Researcher: An arginine stands out on this target, a positive charge beside a largely hydrophobic patch of helices. The protein is an ATP-dependent endonuclease from Bacillota, or possibly one domain of it, and the binder is a 74-residue minibinder with two helices.

Target: MLNDLSAETSKYFMKAPPANILEFAISDRVILVEGPSEYMLFEKFYETVTNHKPETDGVNIIDVRGLSFKRYLELSKLIGEKTAVVTDNDHDYKRHCVDKYSDYAQTNNIKIFFSQDNKQNTFEVVLYNNNRNLCNELFGNAALEYMLKNKTESAYQLLLSEKEIIVPEYIRRAIEWIKE

Starting binder: SIEELERRIFRQFRRLNELFGLQRSIAVKERRVDPDGREELAEYARRSDEIAEEMKEHYEELAELIRELRRARR

Modelled complex:
């Protein structure tokens, strides 16, 4: 009965990640992000904060694509790789960012970055609140609703606009910390 | 070879992802058990511990493979 955590059941619900594990393995420094929307904009955020491309500083940005950050963080502890996590607070930063990652609080090469304002609960909300005029110009009166329903598409349009994007504070902190 | 190290790294990481999925499945099932079902809860705890021990072995191997890859690329 226990045996029935079968390879077939596991395979059905688990997906092989892309080649991100190799990128992690050969990186000097890593910024882990939750998904494609953050990934698309993160190089632009990095350049805005540092005036460098991430690769110039030996920094690799990896989207975990729905996997738990902990899968990478256990490896960061073992190999000593400098790793920043940029994550949503999901309306409760103490539960979802502090308590959830408490096992890493004393790990010098790992740091978790999030908004301490629970009303700014996801990346899209934070991005909109920092860039209201630009987002309203691109997406209209219901810009935040559009961004929440079309996360990847709206991130792509922001990138294509070639407009200046104000980098959210917690993301700036992550970039500054990984560069140190 | 670097290619062989990379292939072994992929295999270890894939197995870890499978084990994470199994642990999540156990956690979902465990939440549905009657709180008075001590034997069933103990069985789920034992299964979870076995998975955690296997995961530890794969993480240690994966870390060693990564160290070897880094050494080979230098």
């Amino acid at each position: 009965m226990l045996n029935d955590l079968s390879a077939e059941t596991s395979k059905y619900f688990m997906k092989a990640p892309p080649a991100n594990i190799l990128e992690f393995a050969i990186s000097d420094r890593v910024i882990l992000v939750e998904g494609p929307s953050e990934y698309m904009l993160f190089e632009k955020f990095y350049e805005t904060v540092t005036n460098h491309k991430p690769e110039t500083d030996g920094v690799n940005i990896i989207d975990v694509r729905g996997l738990s950050f902990k899968r990478y963080l256990e490896l960061s502890k073992l190999i000593g790789e400098k790793t920043a996590v940029v994550t949503d607070n999901d309306h409760d930063y103490k539960r979802h960012c502090v308590d959830k990652y408490s096992d890493y609080a004393q790990t010098n090469n790992i740091k978790i970055f999030f908004s301490q304002d629970n009303k700014q609960n996801t990346f899209e909300v934070v991005l909109y609140n920092n860039n209201r005029n630009l987002c309203n110009e691109l997406f209209g009166n219901a810009a935040l609703e559009y961004m929440l329903k079309n996360k990847t598409e709206s991130a792509y349009q922001l990138l294509l606009s070639e407009k200046e994007i104000i980098v959210p504070e917690y993301i700036r902190r992550a970039i500054e910390w990984i560069k140190e | 070879s670097i290619e062989e190290l990379e292939r072994r790294i992929f295999r270890q990481f894939r197995r870890l992802n499978e084990l994470f999925g199994l642990q999540r499945s156990i956690a979902v099932k465990e939440r549905r058990v009657d709180p008075d079902g001590r034997e069933e809860l103990a069985e789920y705890a034992r299964r979870s511990d076995e998975i955690a021990e296997e995961m530890k072995e794969h993480y240690e191997e994966l870390a060693e493979l990564i160290r070897e890859l880094r050494r080979a690329r230098r």

Modeller: That arginine is the target's Arg71, and both binder helices reach it. The structures and binding effects here, however plausible, are computed rather than measured. Each step is compared with the current lead, initially the starting binder.

Researcher: The binder's Lys29, in the first helix, makes no lasting contact with the target. Would K29M disrupt binding?

Modeller: No, predicted binding looks undisturbed. Met29 is also out of reach. Elsewhere, the binder's Phe13 picks up the target's Leu67, without evident benefit, and the swap is dropped.

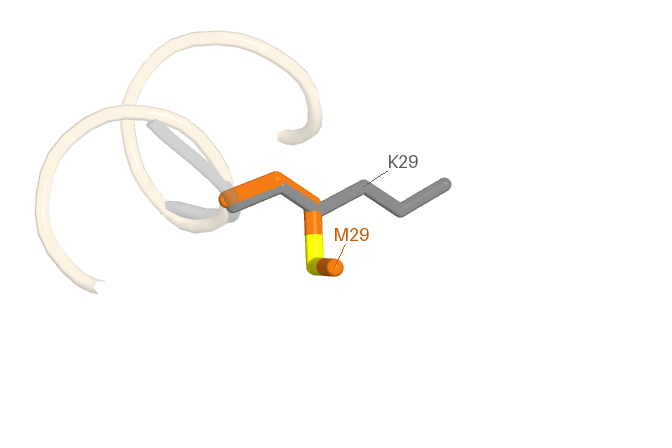
K29M has no target residue near enough to draw; close-ups show the old side chain in gray, the new in orange and target residues in blue. These views use one predicted model apiece and draw its polar contacts as dashes; the text counts only contacts that most of the models share.

Researcher: In the binder's second helix, Ile66 rests against the target's Ala25 and Leu75. In what direction, if any, would I66L move binding?

Modeller: Sharply downward in the prediction, with no reliable pose left. Leucine is the same size but branches farther from the backbone, so this spot may be particular about shape. Ile66 stays.

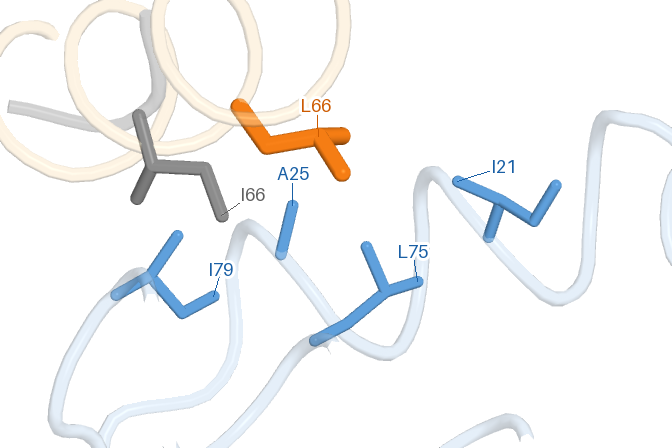
I66L with the target's Ile21, Ala25, Leu75 and Ile79.

Researcher: The binder's Arg24 lies close to the target's Arg71. In the computational model, does R24D tighten or loosen the complex?

Modeller: It tightens the modelled complex. Asp24 forms no steady contact, so the gain probably comes from removing repulsion between positive charges. This design becomes the current lead.

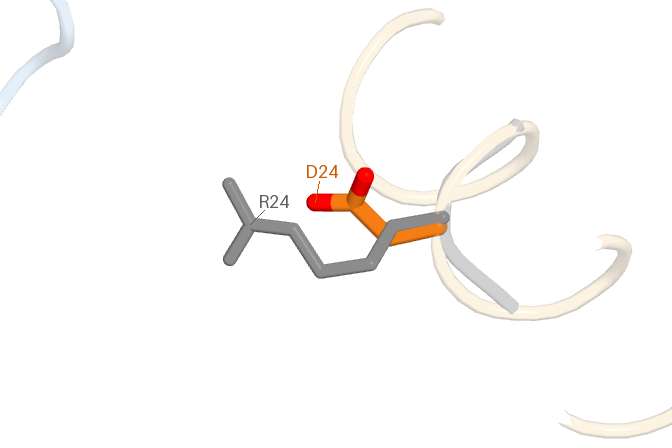
R24D, with no target residue close enough to draw.

Researcher: The binder's Tyr59 hydrogen-bonds to the backbone of the target's Arg71 and lies against Glu74, Leu75 and Leu78. The binder's Arg67 bonds to that Leu78's backbone. How would binding shift with Y59R+R67N?

Modeller: It would likely weaken greatly, and no dependable pose emerges. Trading an aromatic ring for a charge beside leucines could be costly, but this step cannot separate the swaps. Neither is kept.

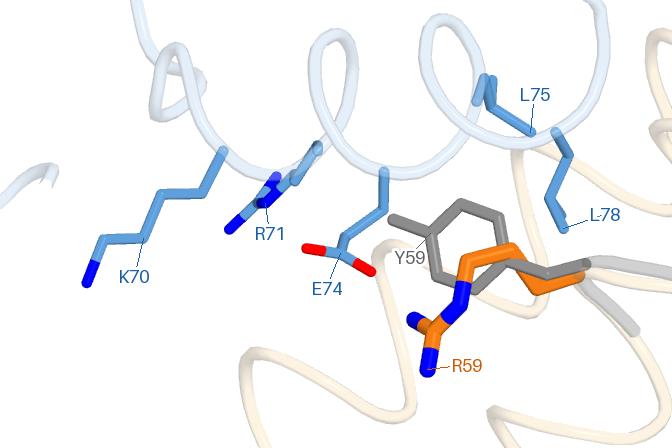
Y59R with the target's Lys70, Arg71, Glu74, Leu75 and Leu78.

Researcher: The binder's Arg11 has no steady partner on the target. Would R11I disrupt binding?

Modeller: No, computed binding is about the same. Ile11 finds no partner either, so its hydrophobic surface apparently goes unused. The current lead stands.

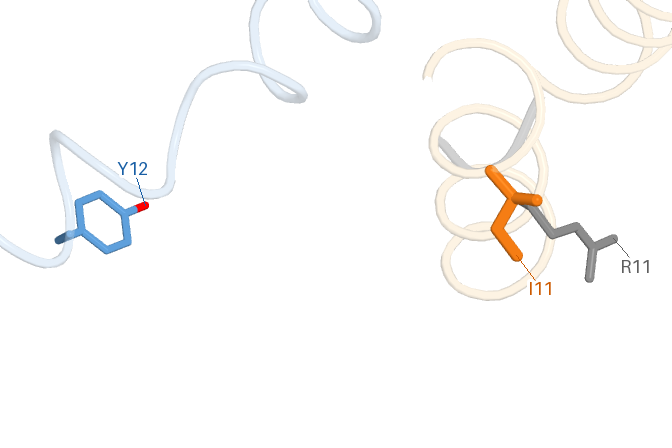
R11I with the target's Tyr12.

Researcher: The binder's Arg7 holds nothing on the target, while its Arg70 bonds to the backbone of the target's Ala25 and Ser27 and forms a salt bridge with Glu81. Which way, if any, would R7Q+R70Q move binding?

Modeller: Neither way; the prediction stays put. Gln7 remains free, and Gln70 hydrogen-bonds to the target's Ala25 backbone and Glu81. A neutral donor seems adequate there, though the pair is not carried forward.

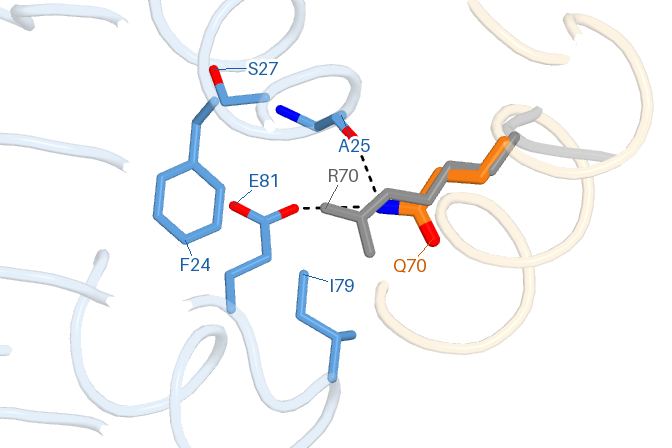
R70Q with the target's Phe24, Ala25, Ser27, Ile79 and Glu81.

Researcher: The binder's Glu6 leans on the target's Leu22. Does E6M tighten or loosen the modelled complex?

Modeller: Neither; it is essentially unchanged. Met6 leans on the same leucine, perhaps doing only what glutamate's carbon stem already does. Glu6 remains.

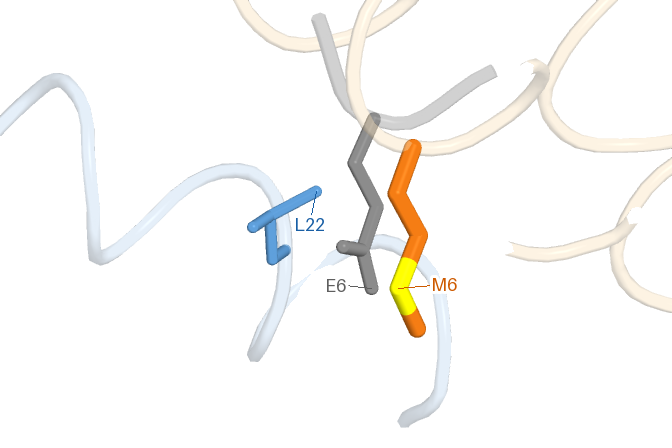
E6M with the target's Leu22.

Researcher: The binder's Ala63 sits against the target's Leu78. How would binding shift if the binder took on A63R?

Modeller: It would likely weaken. Arg63 reaches the target's Leu78 and Ile79, but the binder's Arg67 loses its bond to the Leu78 backbone. A long, charged side chain probably crowds this close hydrophobic contact, so alanine stays.

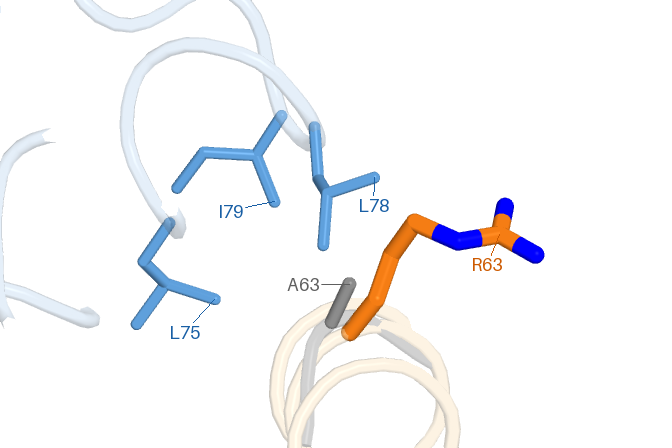
A63R with the target's Leu75, Leu78 and Ile79.

Researcher: Near the binder's C-terminus, Arg73 touches the target's Ile26. Would R73L disrupt binding?

Modeller: No, expected binding holds steady. Leu73 only grazes that isoleucine, which suggests this edge contact contributes little. The swap is set aside.

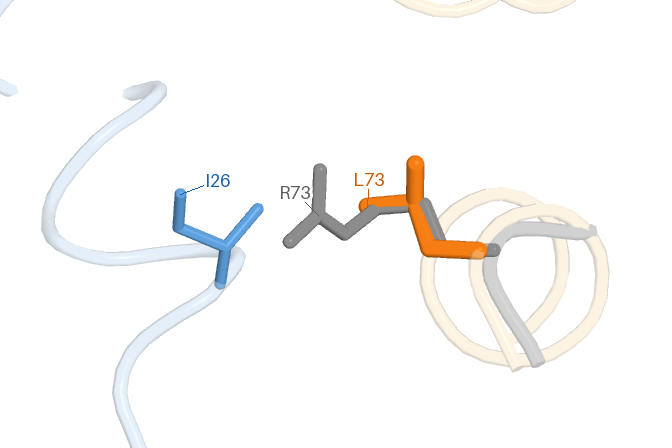
R73L with the target's Ile26.

Researcher: The binder's Leu62 nestles against the target's Leu75. In what direction, if any, would L62F move binding?

Modeller: Steeply downward, by the prediction. With no trustworthy pose, the new contacts are unknown, but a rigid ring may be too bulky for the space leucine fills. Leu62 is retained.

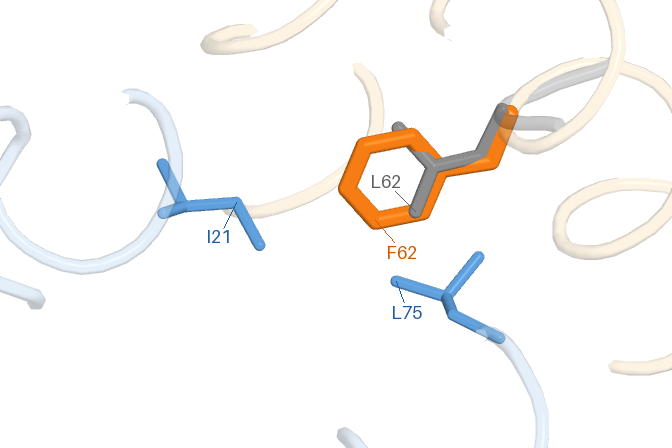
L62F with the target's Ile21 and Leu75.

Researcher: In the binder's first helix, Phe13 meets the target's Ile21, Arg71 and Tyr72. Does F13W tighten or loosen the computed complex?

Modeller: It tightens the computed complex greatly. Trp13 has the same partners, so their identity doesn't explain the gain. Its broader ring plausibly fills the space better and offers more aromatic surface to the arginine and tyrosine. F13W joins the current lead.

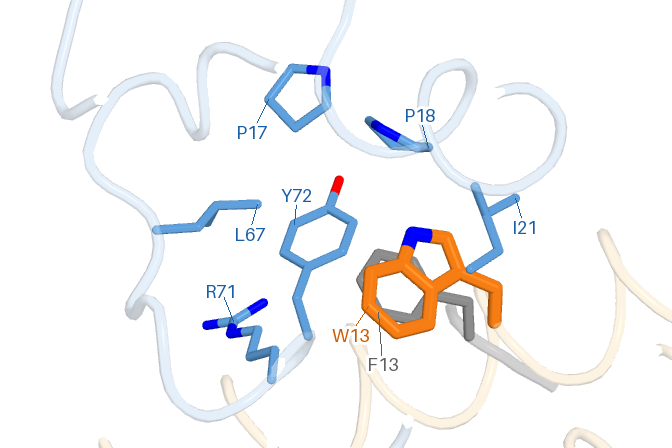
F13W with the target's Pro17, Pro18, Ile21, Leu67, Arg71 and Tyr72.

Researcher: The binder's Phe10 lies against the target's Pro18 and Ile21, and the binder's Gly21 has no lasting contact. How would binding shift with F10L+G21D?

Modeller: It would probably strengthen. Leu10 settles against the target's Leu22, and the binder's Asp21 forms a salt bridge with the target's Arg71. Charge pairing is an attractive explanation, but better packing could also contribute, and neither swap is isolated. Both enter the current lead.

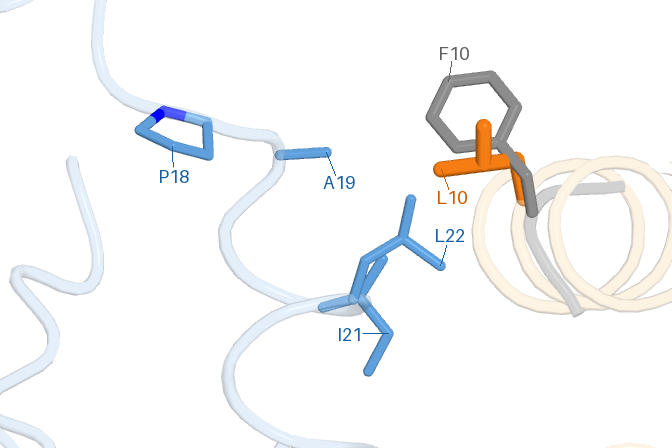
F10L with the target's Pro18, Ala19, Ile21 and Leu22.

Researcher: The binder's Arg67 still bonds to the backbone of the target's Leu78. Would R67N alone disrupt binding?

Modeller: No, modelled binding looks undisturbed. Asn67 loses that bond and just brushes the target's Ile79, so the bond seems dispensable. That points toward Y59R as the trouble in the earlier pair, although the lead has changed since. Arg67 stays.

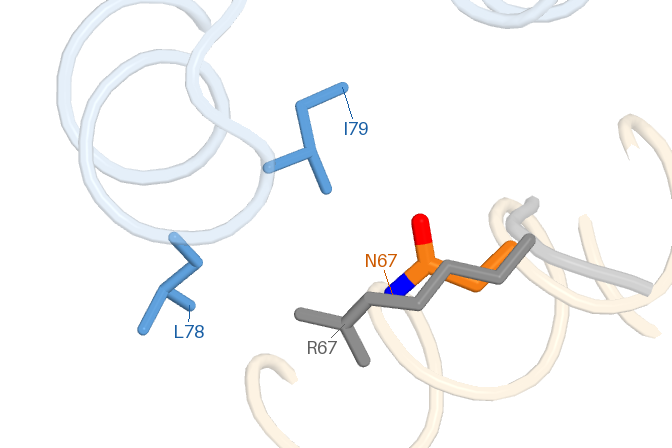
R67N with the target's Leu78 and Ile79.

Researcher: The binder's Arg31 has no regular contact with the target. In what direction, if any, would R31D move binding?

Modeller: No direction; predicted binding stays put. Asp31 makes no contact either, and is presumably too distant for the charge reversal to matter. It is not adopted.

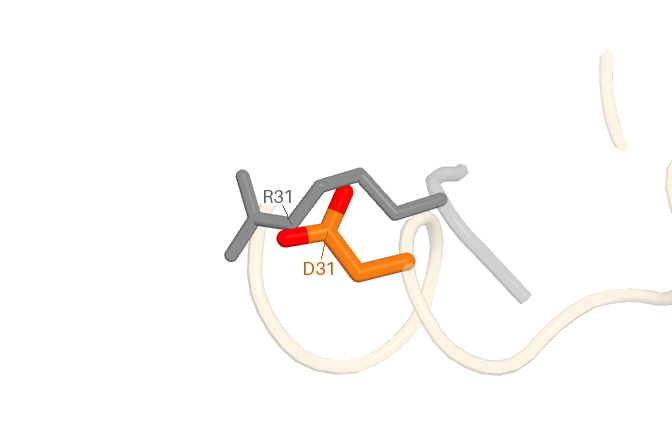
R31D, with no target residue within drawing range.

Researcher: The binder's Ile9 rests on the target's Leu22. In the model, does I9V tighten or loosen the complex?

Modeller: Neither; the modelled complex holds about as well. Val9 touches the target's Ile21 and Leu22, so a smaller branched side chain appears sufficient. The current lead keeps Ile9.

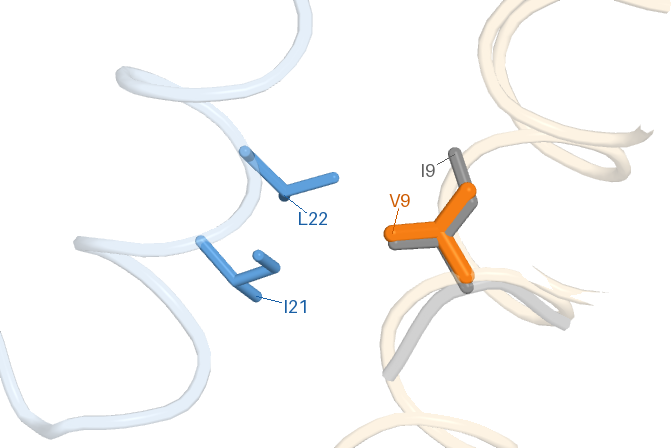
I9V with the target's Ile21 and Leu22.

Researcher: The binder's Glu60 only skims the target's Leu78. How would binding shift with E60R?

Modeller: It would probably not shift. Arg60 has no steady contact, and there was apparently little to lose. Glu60 remains.

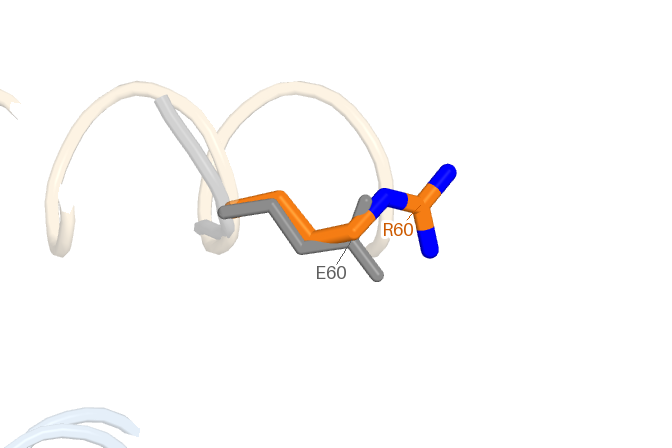
E60R, with no target residue near enough to show.

Researcher: The binder's Leu10 sits on the target's Leu22. Would L10I disrupt binding?

Modeller: No, the prediction is much the same. Ile10 keeps that contact, so branching seems to matter less here than at binder position 66. Leu10 stays.

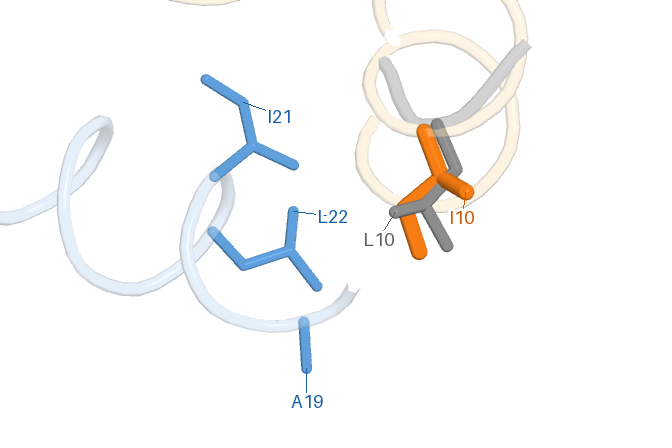
L10I with the target's Ala19, Ile21 and Leu22.

Researcher: The binder's Ile66 now contacts the target's Ala25, Leu75 and Ile79. In what direction, if any, would I66W move binding?

Modeller: Downward, in the model. Trp66 touches the target's Ala25 and Ile79 and bonds to the Ala25 backbone, but leaves Leu75. The binder's Leu62 also loses that leucine, and its Arg67 and Arg70 lose their backbone bonds to the target's Leu78 and Ala25, though Arg70 gains a salt bridge with the target's Asp28. The bulky ring probably displaces the helix. Since leucine also fares poorly, isoleucine's shape seems to matter, and it is kept.

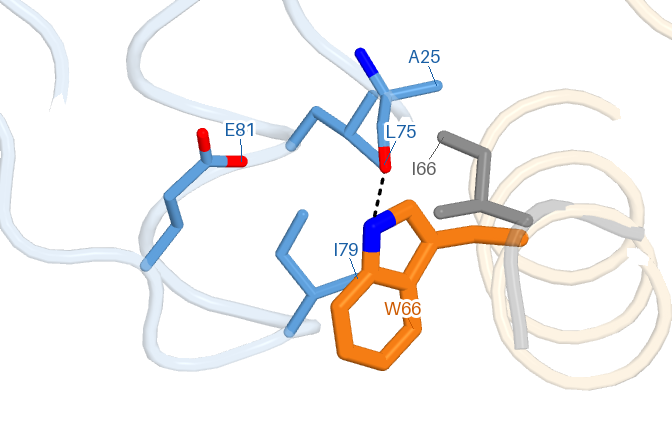
I66W with the target's Ala25, Leu75, Ile79 and Glu81.

Researcher: Which design comes out best overall?

Modeller: The one carrying F10L+F13W+G21D+R24D. It is predicted to bind far better than the start, with a confidently modelled interface.

Final binder: SIEELERRILRQWRRLNELFDLQDSIAVKERRVDPDGREELAEYARRSDEIAEEMKEHYEELAELIRELRRARR

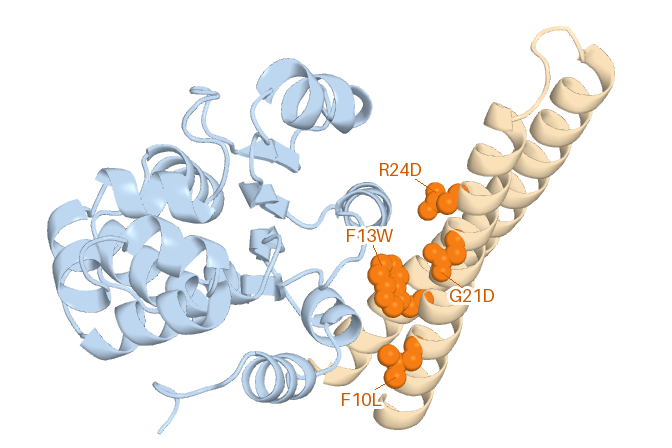
The final complex, with the target pale blue, the binder pale orange and side chains that differ from the start as orange spheres.

Researcher: So what does this target want from a binder?

Modeller: On the binder's first helix, the predictions favor tryptophan at 13, against the target's Ile21, Leu67, Arg71 and Tyr72. Around that arginine they favor acidic side chains over positive ones: Asp24, and Asp21, whose benefit is seen only together with Leu10. The binder's Asn17 and Phe20 also engage the arginine but are untested. Modest aliphatic side chains at binder positions 9 and 10 suffice for the target's Leu22.

On the second helix, they favor a close fit over the target's Ala25, Leu75, Leu78 and Ile79, supplied by the binder's Leu62, Ala63, Ile66 and probably Tyr59. They argue against phenylalanine at 62, arginine at 63, leucine or tryptophan at 66 and, less certainly, arginine at 59. Binder positions 6, 60, 67, 70 and 73 tolerate the swaps tried, and changes confined to residues away from the interface bring no predicted gain.